# Fitting a nanobody to PqqD

How does a binder grip a surface where greasy side chains sit among charges and exposed backbone? It has to cover the nonpolar patches without stranding polar groups that would otherwise bond to water. That is the problem posed by this site on coenzyme PQQ synthesis protein D (PqqD) from Hazenella coriacea.

Target: MVFSKKKSKQNIFDMIPVLKSEYILQPLPQAPEKLKILLPRKNWIEKLSIRFLKQPKYRTVHLDSLGSFVLKNCEGRYTVAELGEEIKKNFSGDAEPIFPRLIKFLEIVEANGWIYWIERSE

Starting nanobody: QVQLQESGGGLVQAGGSLRLSCAASGNIDDLYPVGWYRQAPGKEREFVAAILLNGRPNYADSVKGRFTISRDNAKNTVYLQMNSLKPEDTAVYYCASRRGIYWGQGTQVTVSS

Computed backbone of the complex, before any changes:
């Protein structure tokens, strides 16, 4: 039980989160450190909502400063461990506890299908 | 601060081909992911293709098999080879870095029937 969770945490720390390429990041006009993310409507139910309910092609989600920093740095360069160190450099204590918050955020965005994972050797 | 300059747009007959170029300058460490978006009149800007930092390409479903994205690292230039063009490909094509943090000026592609 503990071995399985410990091994899972070690694996995620060495993994590299990557935001899917079709998602668009846009700075907010009055707070450029905050981004909004445009999420394409892709599945068949969402495509019907575009046609039938005249929904826009993109859903818009506003991100706080930390979420914005994390997602703009999900470009294939940083492991989770490295991304946590980048947060520490850029958020003087405001992001503590860094790794629990980062991992929770990444799990949420993965569950929503926003990111995928690669290994450094890839 | 990445600067992006598109070129290669123009008028082409349906079924034809066109190659777009995006020359990048400035802070090249901030270039990737880099790719192409397009916007037709009266429509939302949409994703076309991108290259990730590791060189892996991604494509929108509407262009898979017809468009190929590539790069020349020595020239810091990204290319979009567009084959089997259709009138619905008519749009202003924009080069973008970091998923839309930096944008080029756009280049017009017009596909006549």
């Amino acid at each position: 039980m503990v071995f399985s969770k410990k091994k899972s945490k070690q694996n995620i720390f060495d993994m590299i989160p990557v935001l899917k390429s079709e998602y668009i990041l846009q700075p907010l006009p009055q707070a450029p450190e905050k981004l909004k993310i445009l999420l394409p409507r892709k599945n068949w139910i969402e495509k019907l909502s575009i046609r039938f309910l005249k929904q826009p092609k993109y859903r818009t989600v506003h991100l706080d400063s930390l979420g914005s920093f994390v997602l703009k740095n999900c470009e294939g360069r940083y492991t989770v461990a490295e991304l946590g160190e980048e947060i520490k450099k850029n958020f003087s204590g405001d992001a503590e506890p860094i790794f629990p918050r980062l991992i929770k955020f990444l799990e949420i965005v993965e569950a929503n299908g926003w990111i995928y994972w690669i290994e450094r050797s890839e | 601060q990445v600067q992006l300059q598109e070129s290669g747009g123009g008028l082409v007959q349906a079924g034809g081909s066109l190659r777009l170029s995006c020359a990048a300058s400035g802070n090249i460490d901030d270039l990737y992911p880099v790719g192409w978006y397009r916007q037709a009149p009266g429509k939302e800007r949409e994703f076309v293709a991108a290259i990730l930092l590791n060189g892996r390409p991604n494509y929108a479903d509407s262009v898979k098999g017809r468009f190929t994205i590539s790069r020349d690292n020595a020239k810091n230039t990204v290319y979009l080879q567009m084959n089997s063009l259709k009138p619905e490909d008519t749009a202003v094509y924009y080069c973008a870095s970091r998923r839309g943090i930096y944008w080029g000026q756009g280049t017009q592609v017009t596909v006549s029937s």

All structures and outcomes here are computed, and none has been checked by experiment. Residues are numbered sequentially along each chain, not by an antibody scheme. Each mutant is made from and compared with the working design, the best so far.

## 1. R99H

Q: In the binder's CDR3 loop, Arg99 hydrogen-bonds to the backbone of target Leu19 and Lys20, packs on Leu19 and Leu25, and pairs backbones with Leu25. What does histidine do here?

A: Computed binding goes up, and R99H enters the working design. His99 keeps these contacts, except that it bonds to the backbone of Tyr23 in place of Lys20. A compact ring may supply hydrogen bonds with less flexibility to give up.

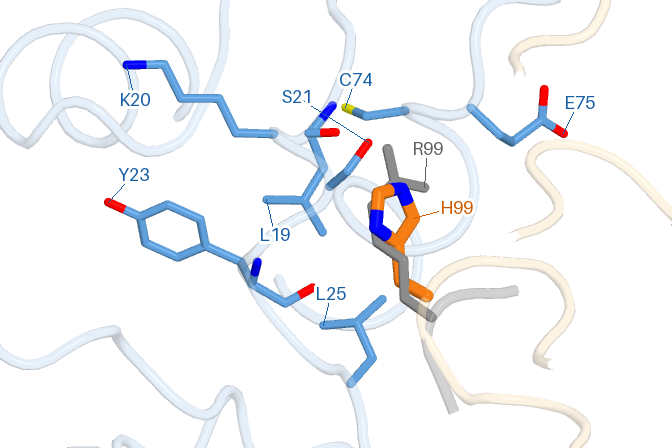
R99H near target Leu19, Lys20, Tyr23 and Leu25, with the old side chain gray, the new one orange and the target blue. The close-ups each come from a single predicted structure, whose polar contacts are dashed; the text follows the consensus of the predictions, so the two can differ.

## 2. Y32H and N54F

Q: Binder Tyr32 in CDR1 grazes target Glu75, and Asn54 in CDR2 grazes target Ile118. What if they become histidine and phenylalanine?

A: The predicted loss is large. No reliable pose emerges, so the contacts offer no explanation, and neither edit can be singled out.

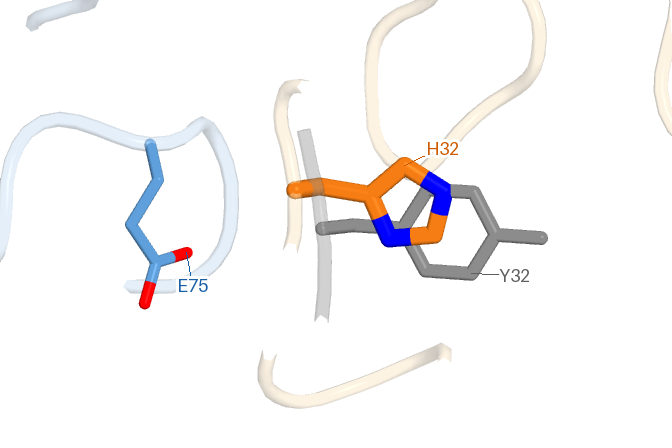
Y32H beside target Glu75.

## 3. H99L

Q: Binder His99 bonds to the backbone of target Leu19 and Tyr23 and packs on Leu19 and Leu25. Can leucine take its place?

A: This mutant is expected to be a much weaker binder, and its placement is uncertain. Leucine's side chain cannot hydrogen-bond, which probably leaves the target's backbone unsatisfied.

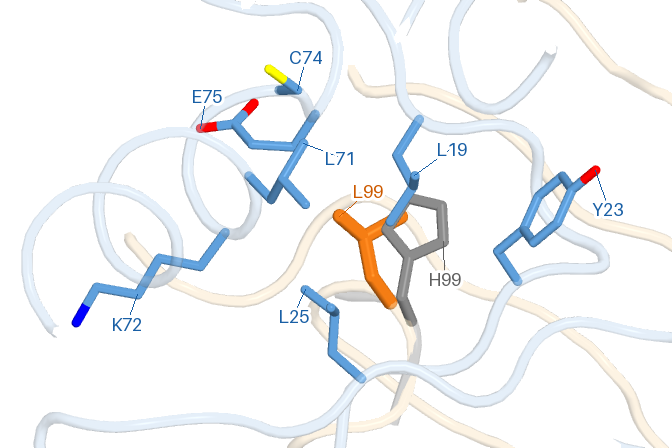
H99L near target Leu19, Tyr23 and Leu25.

## 4. P33M

Q: Pro33 in the binder's CDR1 rests on target Glu75. How does methionine fare?

A: It brings a predicted gain and is carried forward. Met33 still rests on Glu75, while binder Tyr32 now packs on Glu75 and Arg77, and binder Asp29 trades its backbone bond to Arg77 for a salt bridge. Removing proline may let the loop settle closer, outweighing lost hydrogen bonds such as His99's to target Tyr23.

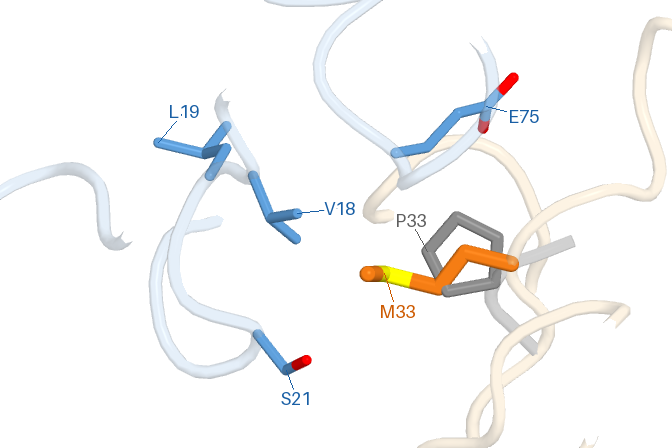
P33M near target Val18, Ser21 and Glu75.

## 5. H99I

Q: Binder His99 now bonds to the backbone of target Leu19, packs on Leu19, Ser21 and Leu25, and pairs backbones with Leu25. What happens with isoleucine?

A: Computed binding falls sharply. Ile99 keeps the backbone pairing and packs on Leu19, Leu25 and Glu75, but the bond to Leu19 disappears, as does binder Asp29's salt bridge. Packing alone seems insufficient here.

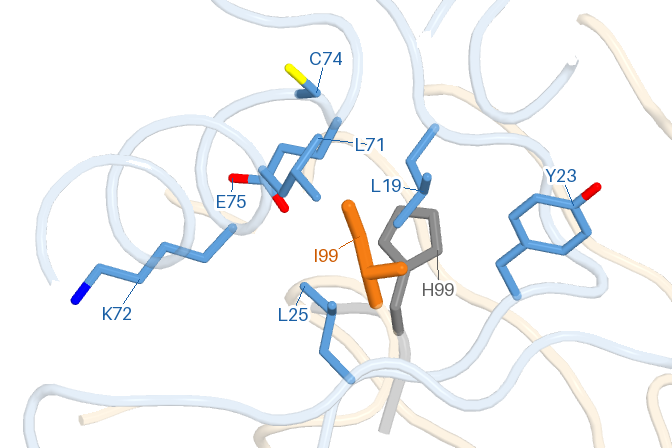
H99I near target Leu19, Leu25 and Glu75.

## 6. G100R

Q: Gly100 in the binder's CDR3 only brushes target Leu25. What follows from an arginine?

A: A large predicted loss follows. Arg100 makes hardly any contact, and the nanobody shifts, losing the hold of Asp29 and Tyr32 on target Arg77. The loop may need glycine's small size or backbone freedom.

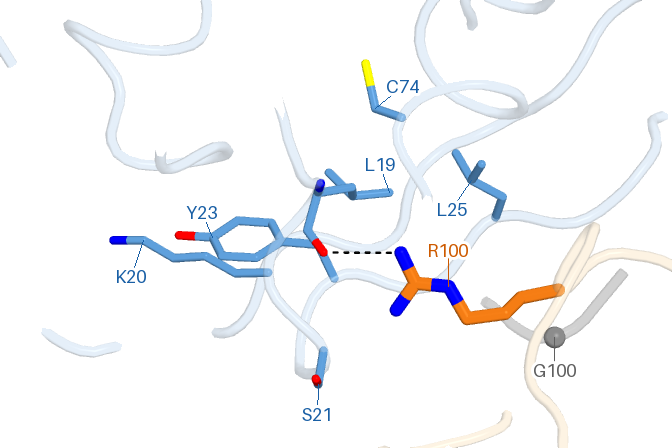
G100R near target Leu19, Tyr23 and Leu25.

## 7. I101L

Q: Binder Ile101, also in CDR3, lies against target Leu25, Leu35 and Lys72. Does changing to leucine matter?

A: Computed binding is about level, so Ile101 stays. Leu101 keeps those partners and adds Gln26, suggesting that this largely nonpolar patch accepts either branching pattern.

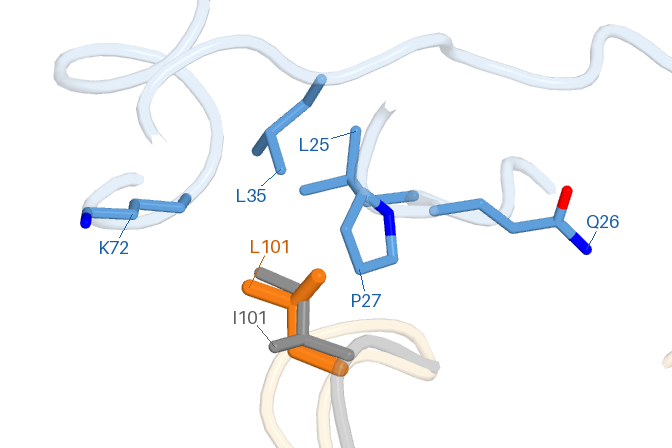
I101L near target Leu25, Gln26, Leu35 and Lys72.

## 8. M33F and N54S

Q: Binder Met33 packs on target Glu75, while binder Asn54 has no lasting contact. How do phenylalanine and serine compare?

A: The mutant is expected to be a stronger binder, and both edits join the working design. Phe33 packs on target Ser21 instead, and Ser54 has no lasting contact either. Binder Arg98 loses some packing on Glu75 but no longer crowds target Arg77, perhaps easing charge repulsion. The two edits' contributions cannot be separated.

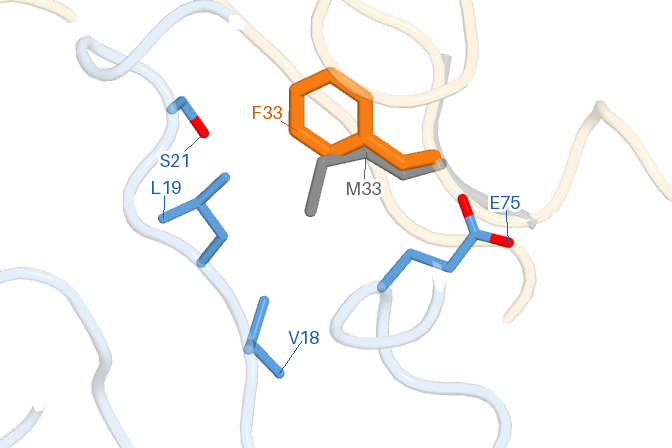
M33F near target Ser21 and Glu75.

## 9. Y32F

Q: Binder Tyr32 leans on target Glu75 and Arg77. What if its hydroxyl is removed?

A: Predicted binding is essentially unchanged, and Tyr32 is retained. Phe32 leans on the same residues, so the ring probably does the work.

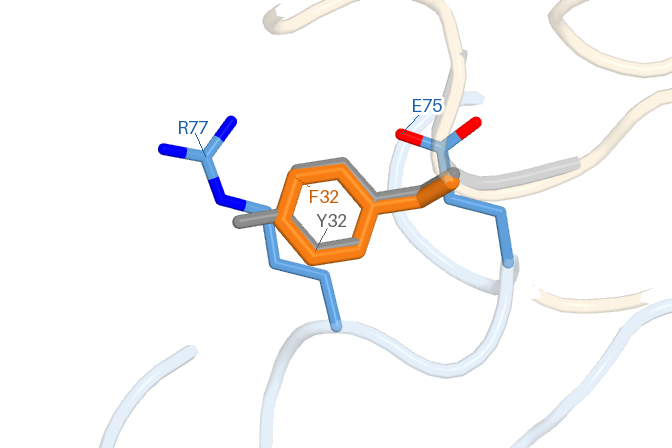
Y32F beside target Glu75 and Arg77.

## 10. R98S

Q: Arg98 in the binder's CDR3 forms a salt bridge with target Glu75 and hydrogen-bonds to Asn73 and the backbone of Lys72. How does serine do?

A: Computed binding drops steeply. Ser98 manages a hydrogen bond to Glu75, but apparently lacks the charge and reach to replace arginine's network.

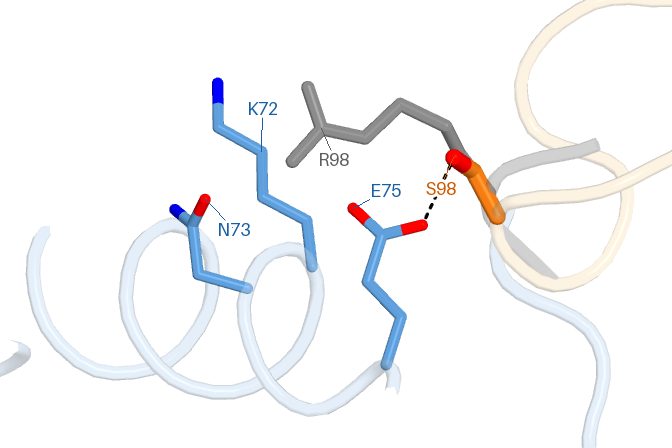
R98S near target Lys72, Asn73 and Glu75.

## 11. R98N

Q: Binder Arg98 links target Lys72, Asn73 and Glu75. What about asparagine, with its polar amide?

A: The result is a large predicted loss. Asn98 only skims Leu25 and Glu75, and binder Ile101 moves from Lys72 toward Pro27. As with serine, a short neutral side chain seems a poor substitute.

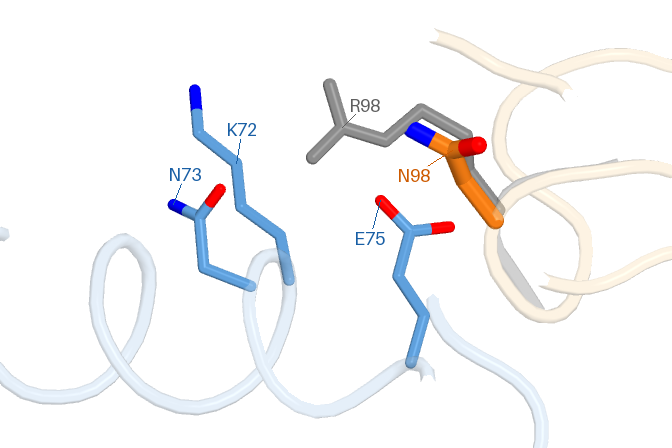
R98N near target Lys72, Asn73 and Glu75.

## 12. G100Y

Q: Binder Gly100 now lightly touches target Ile24 and Leu25. What does a tyrosine ring do there?

A: It is expected to make a far weaker binder. Tyr100 finds no stable partner, the pose moves, and binder Arg98 loses its bonds to target Lys72, Asn73 and Glu75. The damage probably travels through the loop.

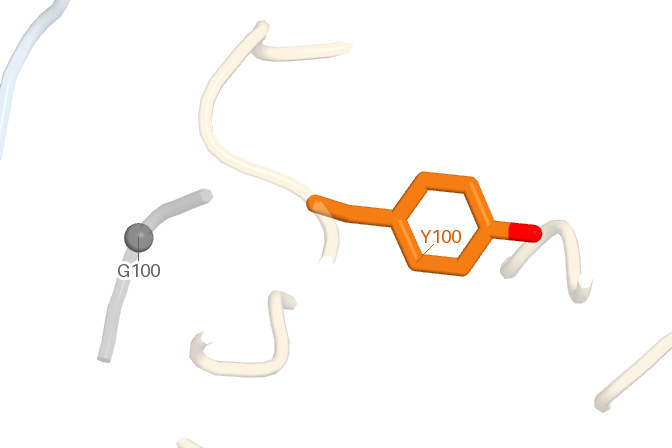
G100Y, with the old binder laid onto the new pose and no target residue close enough to draw.

## 13. G100I

Q: Could isoleucine replace binder Gly100, which just reaches target Ile24 and Leu25?

A: Computed binding goes down markedly. Ile100 does pack on target Leu25, Leu35 and Lys72, but binder Arg98 loses its hydrogen bonds to Lys72 and Asn73. The added packing seems to cost more than it returns.

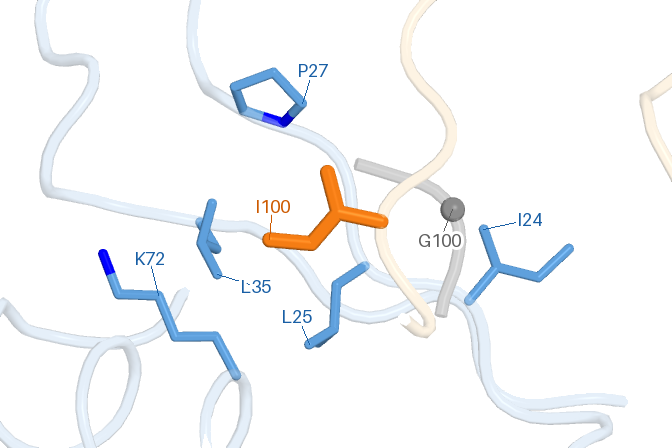
G100I near target Leu25, Leu35 and Lys72.

## 14. G100P

Q: What if flexible binder Gly100, at the edge of target Ile24 and Leu25, becomes rigid proline?

A: The predicted loss is severe. Pro100 holds no steady contact, and binder Arg98 gives up its usual partners for the backbone of target Leu19. Proline likely forces a different loop shape.

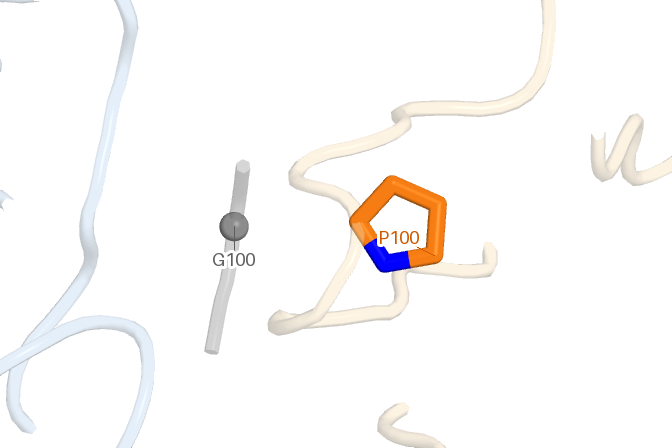
G100P, with the old binder overlaid on the new pose and no target residue near enough to show.

## 15. G100L

Q: Binder Gly100 makes only glancing contact with target Ile24 and Leu25. How does leucine fare?

A: A much weaker binder is expected. Leu100 settles on nothing, and its binder neighbours loosen: Arg98 from target Asn73, His99 from Leu25 and Ile101 from Lys72. Again, a side chain here appears to disturb CDR3.

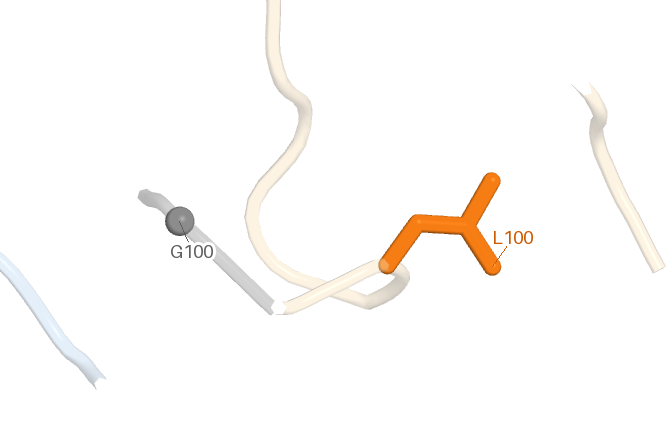
G100L, with the old binder placed on the new pose and no target residue within drawing range.

## 16. H99Y

Q: Binder His99 bonds to the backbone of target Leu19 and Leu25 and packs on both and on Glu75. What does tyrosine, another polar ring, do?

A: Computed binding is far lower. Tyr99 packs on Leu25 and Lys72 but makes neither hydrogen bond. Its larger ring probably cannot place a donor where histidine or arginine can.

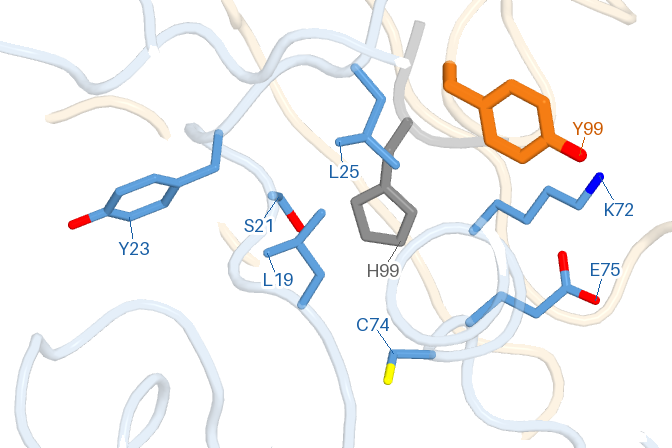
H99Y near target Leu19, Leu25 and Lys72.

## The resulting design

The best design comes from mutant 8 and carries P33F, N54S and R99H. It has a confidently modelled interface and is expected to be a much stronger binder than the start.

Final nanobody: QVQLQESGGGLVQAGGSLRLSCAASGNIDDLYFVGWYRQAPGKEREFVAAILLSGRPNYADSVKGRFTISRDNAKNTVYLQMNSLKPEDTAVYYCASRHGIYWGQGTQVTVSS

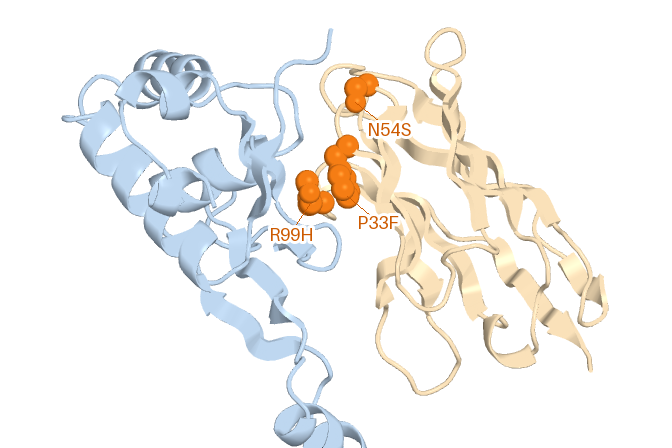
The final complex, with the target pale blue, the binder pale orange and side chains that differ from the start as orange spheres.

## What this target wants

The predictions favor a precisely shaped CDR3. Binder position 98 wants arginine's reach and charge toward target Lys72, Asn73 and Glu75. Position 99 wants a side chain that bonds to the backbone of target Leu19, with histidine ahead of arginine. Position 100 favors glycine, and 101 takes isoleucine or leucine against target Leu25 and Leu35.

In CDR1, either tyrosine or phenylalanine at 32 covers target Glu75 and Arg77. At 33, methionine beats proline, and phenylalanine does better still when paired with Ser54. The binder's Tyr37, Glu44, Arg45, Glu46, Phe47 and Asn58 also contact the target, around Ser21 to Ile24 and Lys57 to Tyr58, but their importance is untested.

The predictions argue against short neutral residues at 98, aliphatic residues or tyrosine at 99, replacing Gly100, and combining Y32H with N54F. Above all, they disfavor extra packing that comes at the expense of CDR3's hydrogen bonds.